Q: The target is a sigma-70 family RNA polymerase sigma factor from Clostridium.
Target sequence: MQSSSFEKALEVELENFYNIDKYPSEYTAFNVLGMEIQIMDEKLSEILKVLPDKKRNIILLSYFMDMSDLEIGKLMNLVRSTIYRHKTSILKEIKKLYKEEAEYEEE
Starting minibinder: SEREEEERFKKGVREFVKNKSLKEAEKYHKKYMKLDADFLKEVRRRGGANKQAVKIIFMYLNILEILDEKIEERKRELQ

Co-folded model of the target and the binder:
């Protein structure tokens, strides 16, 4: 039994993304190892600003630059499997903070 | 609500992977890793992450998390 319901939901969101007309948007620029990365989503930008530099760099390099885990590992002197675990853990943390609208967790 | 929508999405992914073997789960993990990477290239091409991009990034995270859990489960069964 295929779980096509989640694939359909993902396809709908992808279609919405690809069909968005370009609008002028404000952005926050982050500098990571001499590279500038632009984030248009204000909520994500605020979270990225308060992350420790190491966590922010891993996420920005991994998700917003076209860098493989191997390339990031070389740059940060870490093994590839460590990068995957770190970026996944950091992205989970970001998602938790992003989804919490009314209260902050002091953790 | 968005929380309910996310839980329905995760439930759908869990149902999809429920009967997958280790090999199948690893194949799908590789597939969604590539799809996630390809999507991020498009985000960069369009000038950065907007709200819709963030939503999709989290959807890929949910898929990959659940696949990781299934892979670990299957590996334990082989011990």
């Amino acid at each position: 039994m295929q779980s096509s319901s989640f694939e359909k939901a993902l396809e709908v969101e992808l279609e919405n993304f690809y069909n968005i007309d370009k609008y002028p948007s404000e952005y926050t620029a982050f500098n990571v190892l001499g590279m500038e990365i632009q984030i248009m989503d204000e909520k994500l930008s605020e979270i990225l600003k308060v992350l420790p530099d190491k966590k922010r760099n891993i996420i920005l390099l991994s998700y917003f630059m076209d860098m493989s885990d191997l390339e990031i590992g070389k740059l940060m002197n870490l093994v590839r499997s460590t990068i995957y675990r770190h970026k996944t853990s950091i992205l989970k943390e970001i998602k938790k903070l992003y989804k919490e609208e009314a209260e902050y967790e002091e953790e | 609500s968005e929380r309910e929508e996310e839980e329905r999405f995760k439930k759908g992914v869990r149902e999809f992977v429920k009967n997958k073997s280790l090999k199948e789960a690893e194949k799908y993990h590789k597939k969604y890793m590539k799809l996630d990477a390809d999507f991020l290239k498009e985000v960069r091409r369009r000038g950065g992450a907007n709200k819709q991009a963030v939503k999709i990034i989290f959807m890929y995270l949910n898929i990959l998390e659940i696949l990781d859990e299934k892979i670990e489960e299957r590996k334990r069964e082989l011990q």

A: Every structure and outcome here is a computed prediction, with no measured affinity behind it.

Q: With the starting binder as the reference, what is the expected outcome of replacing its Glu42 with Ala?

A: Binding is likely comparable. Glu42, in the binder's second helix, rests against target Tyr18, and Ala keeps that contact. The acidic tip seems dispensable.

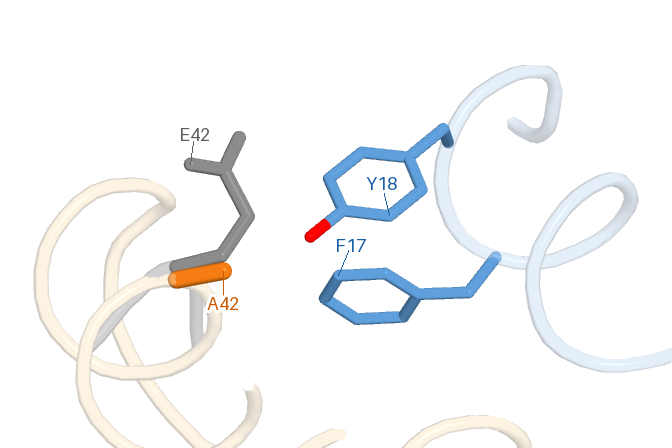
Glu42 to Ala near target Phe17 and Tyr18, with the old side chain gray, the new one orange and target residues blue. Here and below, any dashes link polar atoms that lie close in one sampled model; the text goes by what most predictions agree on, which may be fewer bonds.

Q: Does Val54 to Tyr reduce the binder's hold?

A: Yes, the predicted hold falls sharply. Val54, in the third helix, nestles among target Asp41, Leu44 and Tyr98. With Tyr, no reliable bound arrangement emerges, probably because the ring is too large for that space.

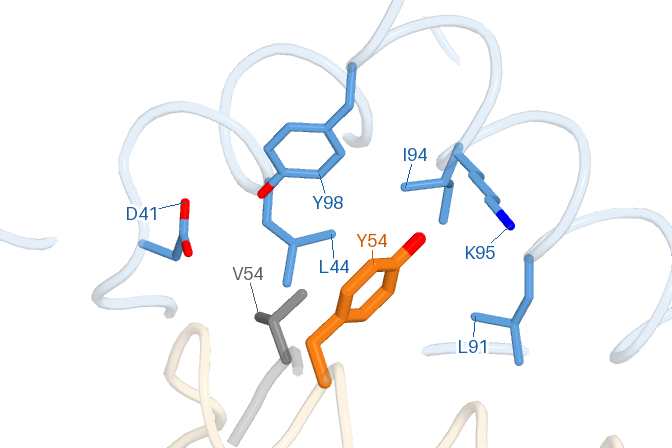
Val54 to Tyr among target Asp41, Leu44, Leu91, Ile94, Lys95 and Tyr98.

Q: Is binding stronger or weaker with Glu15 to Gln?

A: Neither; it is predicted to be about equal. This first-helix position makes no lasting contact with the target as either residue, so its charge appears to matter little.

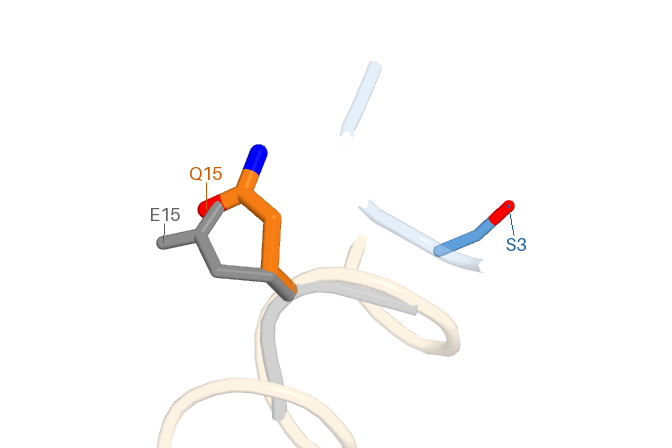
Glu15 to Gln, shown with target Ser3.

Q: What is expected from Gln52 to Lys together with Phe58 to Ile?

A: Binding is likely severely impaired, and the binder's placement becomes uncertain. Both sit in the third helix. Gln52 hydrogen-bonds to target Glu13, including its backbone, and touches Asn16, Phe17 and Ile20. Phe58 lies against target Lys95 and Tyr98. Lys may not reproduce the amide's bonding, and Ile offers less surface than the ring, but their effects cannot be separated.

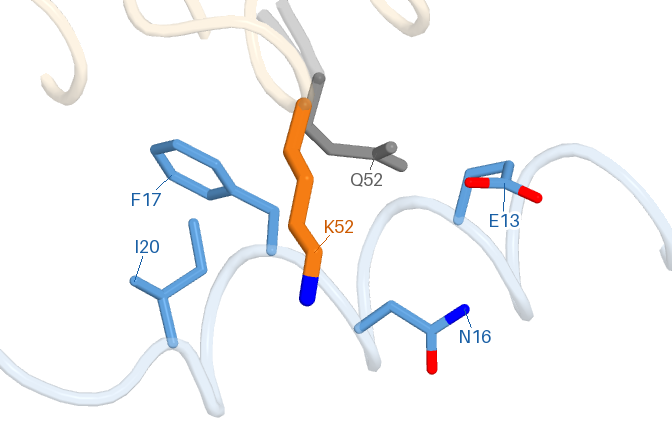
Gln52 to Lys beside target Glu13, Asn16, Phe17 and Ile20.

Q: Does combining Glu5 to Gln with Phe39 to Ser loosen the hold?

A: Yes, the modelled hold is reduced. Gln5 removes a negative charge from the first helix near target Glu13, which should be harmless. In the second helix, Phe39 covers target Leu14 and Phe17, whereas Ser only grazes Phe17 and Tyr18. Losing that hydrophobic cover is the likelier cause, though the pair leaves it unproven.

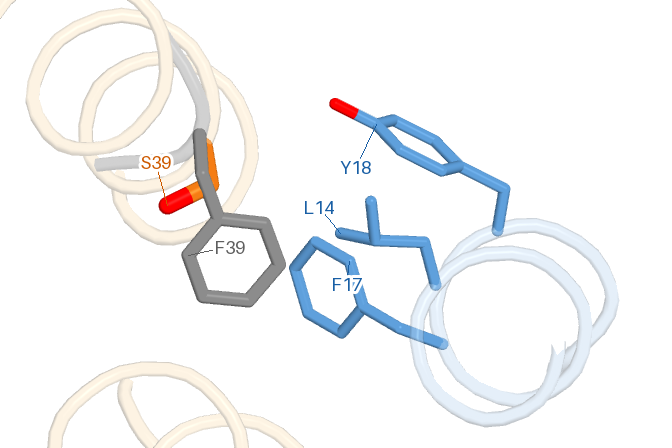
Phe39 to Ser near target Leu14, Phe17 and Tyr18.

Q: Stronger or weaker for Ile63 to Phe?

A: About equal, in the prediction. Both hydrophobic side chains reach from the third helix to target Phe6, and the ring finds no new partner. Elsewhere, binder Phe9 loses target Ala9 and binder Arg44 loses target Asp66, with little net effect.

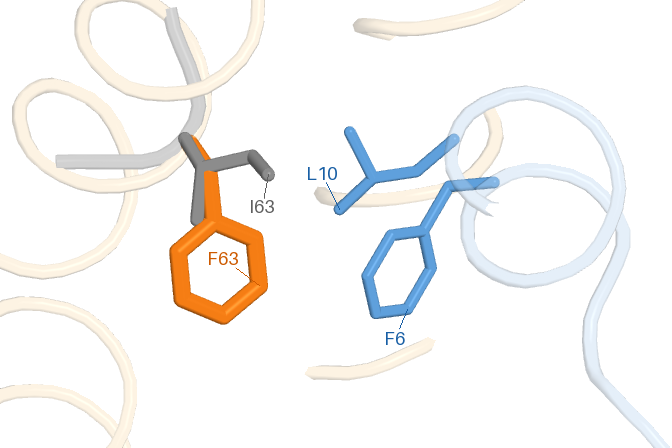
Ile63 to Phe beside target Phe6 and Leu10.

Q: How should Ala49 to Val compare with the reference?

A: Binding is likely improved. Ala49, in the loop between the second and third helices, forms backbone hydrogen bonds with target Met40 and Asp41 and touches Phe64. Val keeps these, adds a backbone bond to target Gln38 and contacts Ile39. Branched Val favors an extended backbone, which may suit pairing with this target strand. Binder Arg46 also gains target Tyr23, although binder His29 and Asp68 lose their bonds to target Tyr84. This variant becomes the reference.

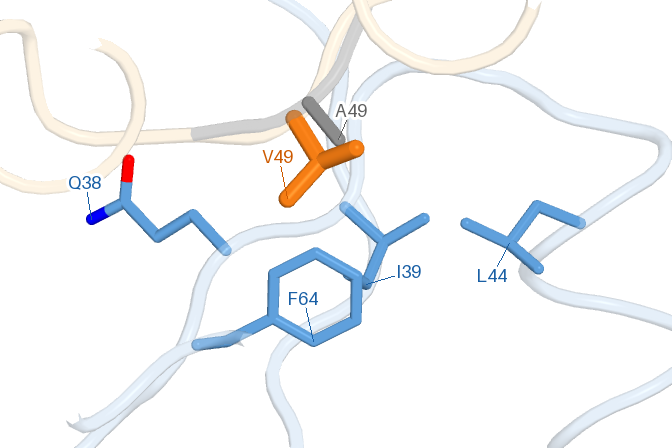
Ala49 to Val among target Gln38, Ile39, Leu44 and Phe64.

Q: Does Asp36 to Glu weaken the hold?

A: No, the predicted hold becomes firmer. Both acids only brush target Tyr63 from the second helix, so contacts do not explain the gain. Glu generally suits helices better than Asp, which might contribute. The reference now carries Glu36 and Val49.

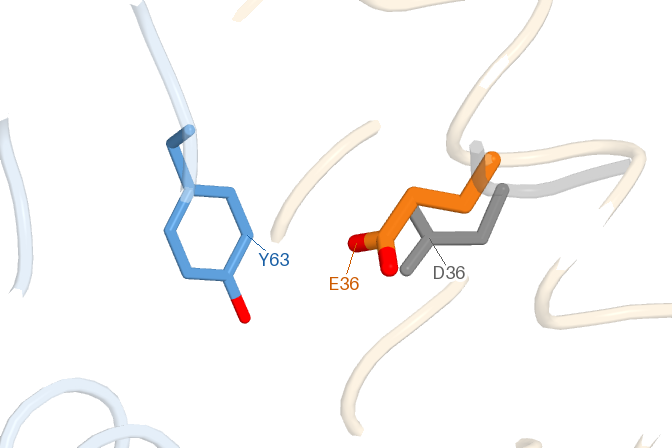
Asp36 to Glu next to target Tyr63.

Q: And Glu36 to Lys: stronger or weaker?

A: Weaker, as modelled. Lys forms a new salt bridge with target Asp66, but binder Glu6 loses its bridge to target Lys95, and binder Ile57 loses contact with target Leu91. The new pairing may come at the cost of fit elsewhere.

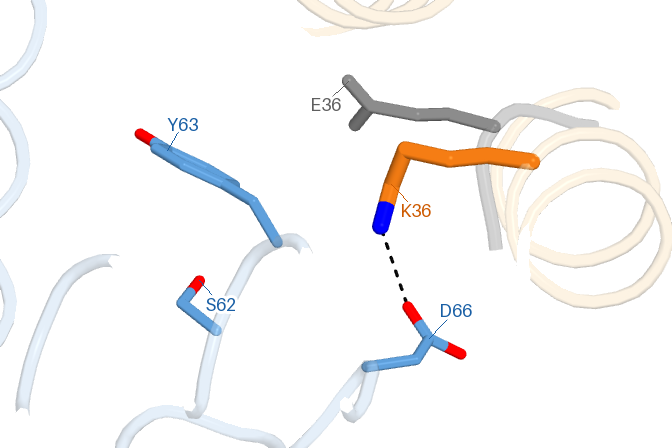
Glu36 to Lys near target Ser62, Tyr63 and Asp66.

Q: What is the expectation for Glu5 to Asn?

A: Binding is likely comparable to the reference. Asn removes the like charge near target Glu13 and makes no stable contact of its own. The repulsion seems minor, which supports suspecting Ser39 in the earlier pair.

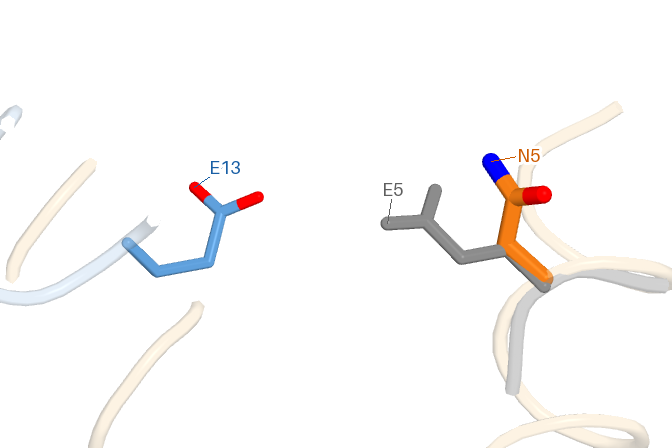
Glu5 to Asn near target Glu13.

Q: Do Lys31 to Asn and Asn62 to Ile together reduce the hold?

A: No, the computed hold is about the same. In the second helix, Asn31 gives up the salt bridge to target Glu7. In the third, Ile62 trades a hydrogen bond with target Lys95 for nonpolar contact with it. Either these polar links contribute little or the changes offset each other.

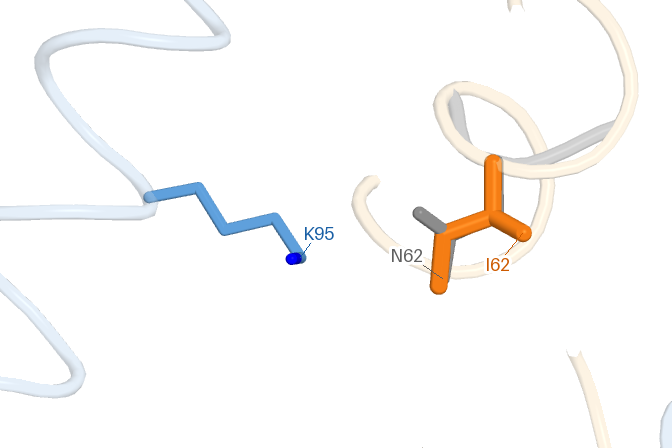
Asn62 to Ile beside target Lys95.

Q: Does Tyr60 to Phe come out stronger or weaker?

A: Neither; predicted binding is about equal. Either ring, on the third helix, leans against target Leu10, so the hydroxyl looks unnecessary.

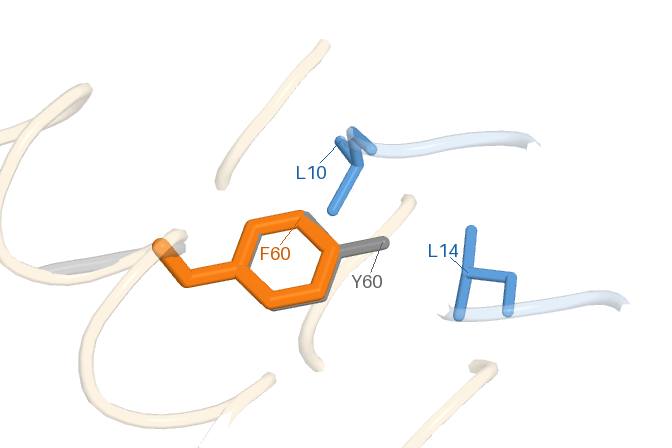
Tyr60 to Phe near target Leu10 and Leu14.

Q: What is expected when Val49 to Ala is combined with Val54 to Thr?

A: Binding is likely improved. Ala49 surrenders the contacts with target Gln38 and Ile39 but keeps its backbone bonds to Met40 and Asp41. Thr54, similar in size to Val, loses target Leu44, keeps Tyr98 and hydrogen-bonds to Asp41. Binder Lys51 gains a salt bridge with that same Asp41, and binder Phe58 reaches target Ile94. Better polar partners for the target's acid plausibly explain the gain, although Thr54 is not tested alone. The new reference has Glu36, Thr54 and the original Ala49.

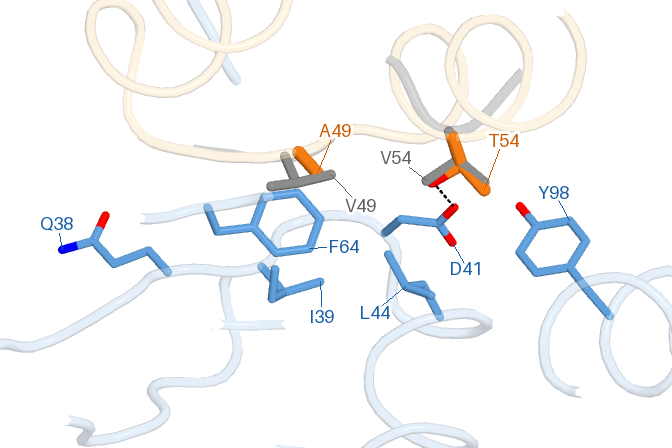
Val49 to Ala and Val54 to Thr with target Gln38, Ile39, Asp41, Leu44, Phe64 and Tyr98.

Q: Is the hold reduced by His29 to Met plus Ala49 to Met?

A: Yes, it is predicted to be. His29, in the second helix, hydrogen-bonds to target Tyr84 in this reference, while Met29 hardly reaches it. Met49 adds contacts with target Gln38, Ile39 and Leu44, yet binder Met33 loses target Tyr84 and binder Ile57 loses target Phe64. Either the missing bond or crowding by the long loop side chain could be responsible.

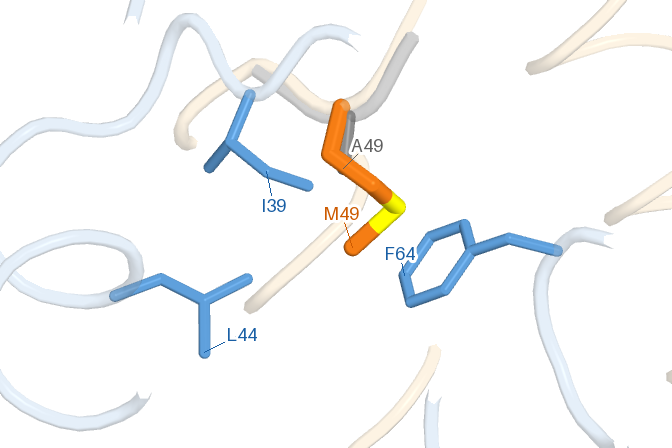
Ala49 to Met among target Ile39, Leu44 and Phe64.

Q: Stronger or weaker for Phe16 to Tyr with Tyr60 to Glu?

A: Much weaker, by prediction. Tyr16, in the first helix, preserves the contact with target Phe6 and adds Ser4. Glu60 all but loses target Leu10. Swapping a ring for a charge beside that hydrophobic residue is the more plausible cause, though the replacements are not separated.

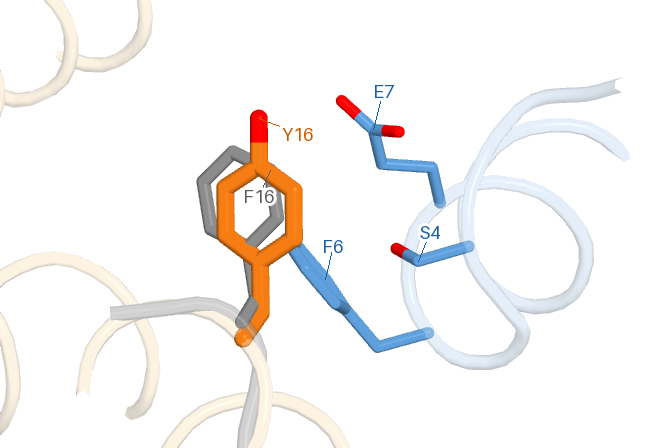
Phe16 to Tyr near target Ser4, Phe6 and Glu7.

Q: How is Tyr60 to Pro expected to fare?

A: Binding is likely impaired. Pro keeps no lasting contact with target Leu10, which binder Tyr32 and Leu35 now touch instead, and the bridge from binder Lys51 to target Asp41 disappears. Besides removing the ring, proline lacks a backbone NH and may distort the helix.

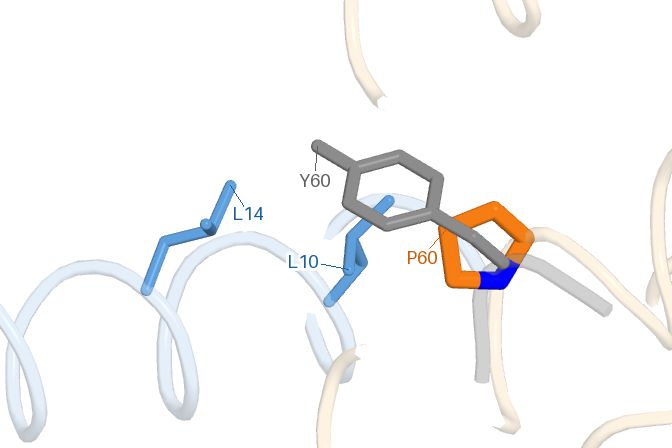
Tyr60 to Pro near target Leu10 and Leu14.

Q: Does Lys41 to Arg lessen the hold?

A: No, the modelled hold is essentially unchanged. Lys41, in the second helix, already touches target Asp66, and Arg adds a salt bridge to it. Binder Arg44 also pairs with that acid, so another partner may offer little.

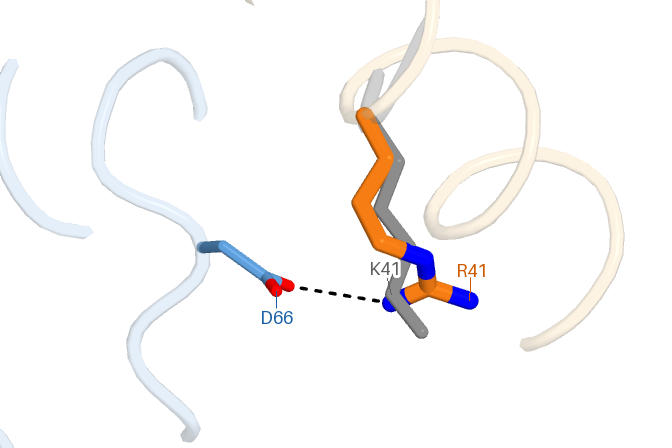
Lys41 to Arg beside target Asp66.

Q: On the current reference, is Tyr60 to Phe stronger or weaker?

A: Again about equal in the prediction. Phe maintains the contact with target Leu10, reinforcing the inference that the ring is what matters.

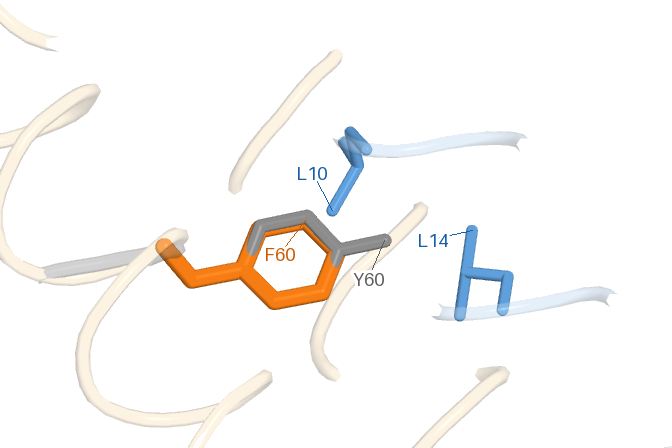
Tyr60 to Phe shown with target Leu10 and Leu14.

Q: What is the expected outcome of Phe58 to Lys?

A: Binding is likely far poorer, with no dependable docked structure. Phe58 sits against target Ile94, Lys95 and Tyr98. Lys removes that broad nonpolar surface and would put a positive charge near the target's Lys95. The earlier variant containing Ile58 is also consistent with a need for the ring.

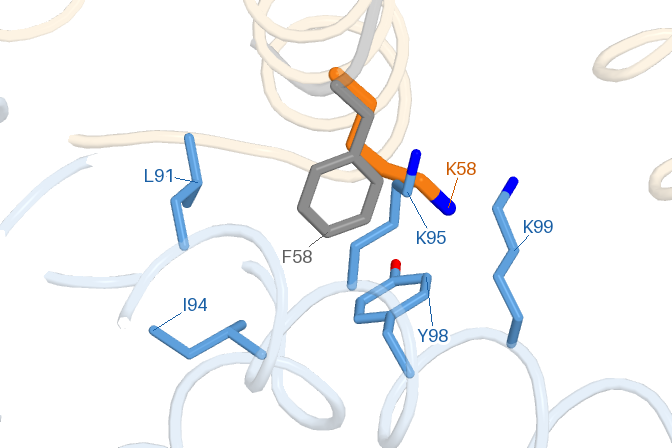
Phe58 to Lys, overlaid on the reference's pose, with target Leu91, Ile94, Lys95, Tyr98 and Lys99.

Q: Which design is best overall?

A: The one differing from the start by Asp36 to Glu and Val54 to Thr. Its predicted binding is far better than the starting binder's, and its interface is modelled with confidence.
Final sequence: SEREEEERFKKGVREFVKNKSLKEAEKYHKKYMKLEADFLKEVRRRGGANKQATKIIFMYLNILEILDEKIEERKRELQ

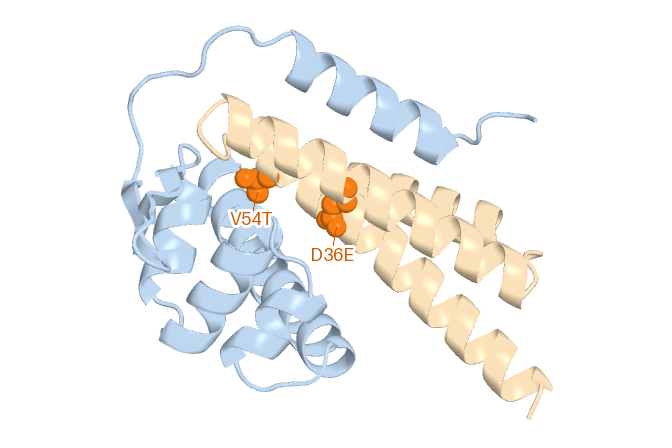
The whole final complex, with the target pale blue, the binder pale orange and side chains that differ from the start as orange spheres.

Q: What does this target want from a binder?

A: The predictions favor preserving hydrophobic cover. That means Phe at binder position 58 against target Ile94, Lys95 and Tyr98, Tyr or Phe at 60 against target Leu10, and probably Phe at 39 over target Leu14 and Phe17. At binder position 63, either Ile or Phe serves against target Phe6.

Around target Asp41, they favor compact side chains and hydrogen bonds: Ala or Val at binder position 49, whose backbone pairs with the target's, and Thr at 54, best seen alongside Ala49. Glu is preferred at binder position 36, for unclear reasons. Binder Gln52, bonded to target Glu13, and His29, bonded to target Tyr84, look worth keeping, though each is replaced only as part of a pair.

The predictions disfavor a bulky ring at binder position 54, Lys at 36 or 58, Pro at 60, and probably Glu at 60 or Ser at 39. The charge changes at binder positions 5, 15, 31 and 42 make little difference, and an added salt bridge does not by itself improve predicted binding.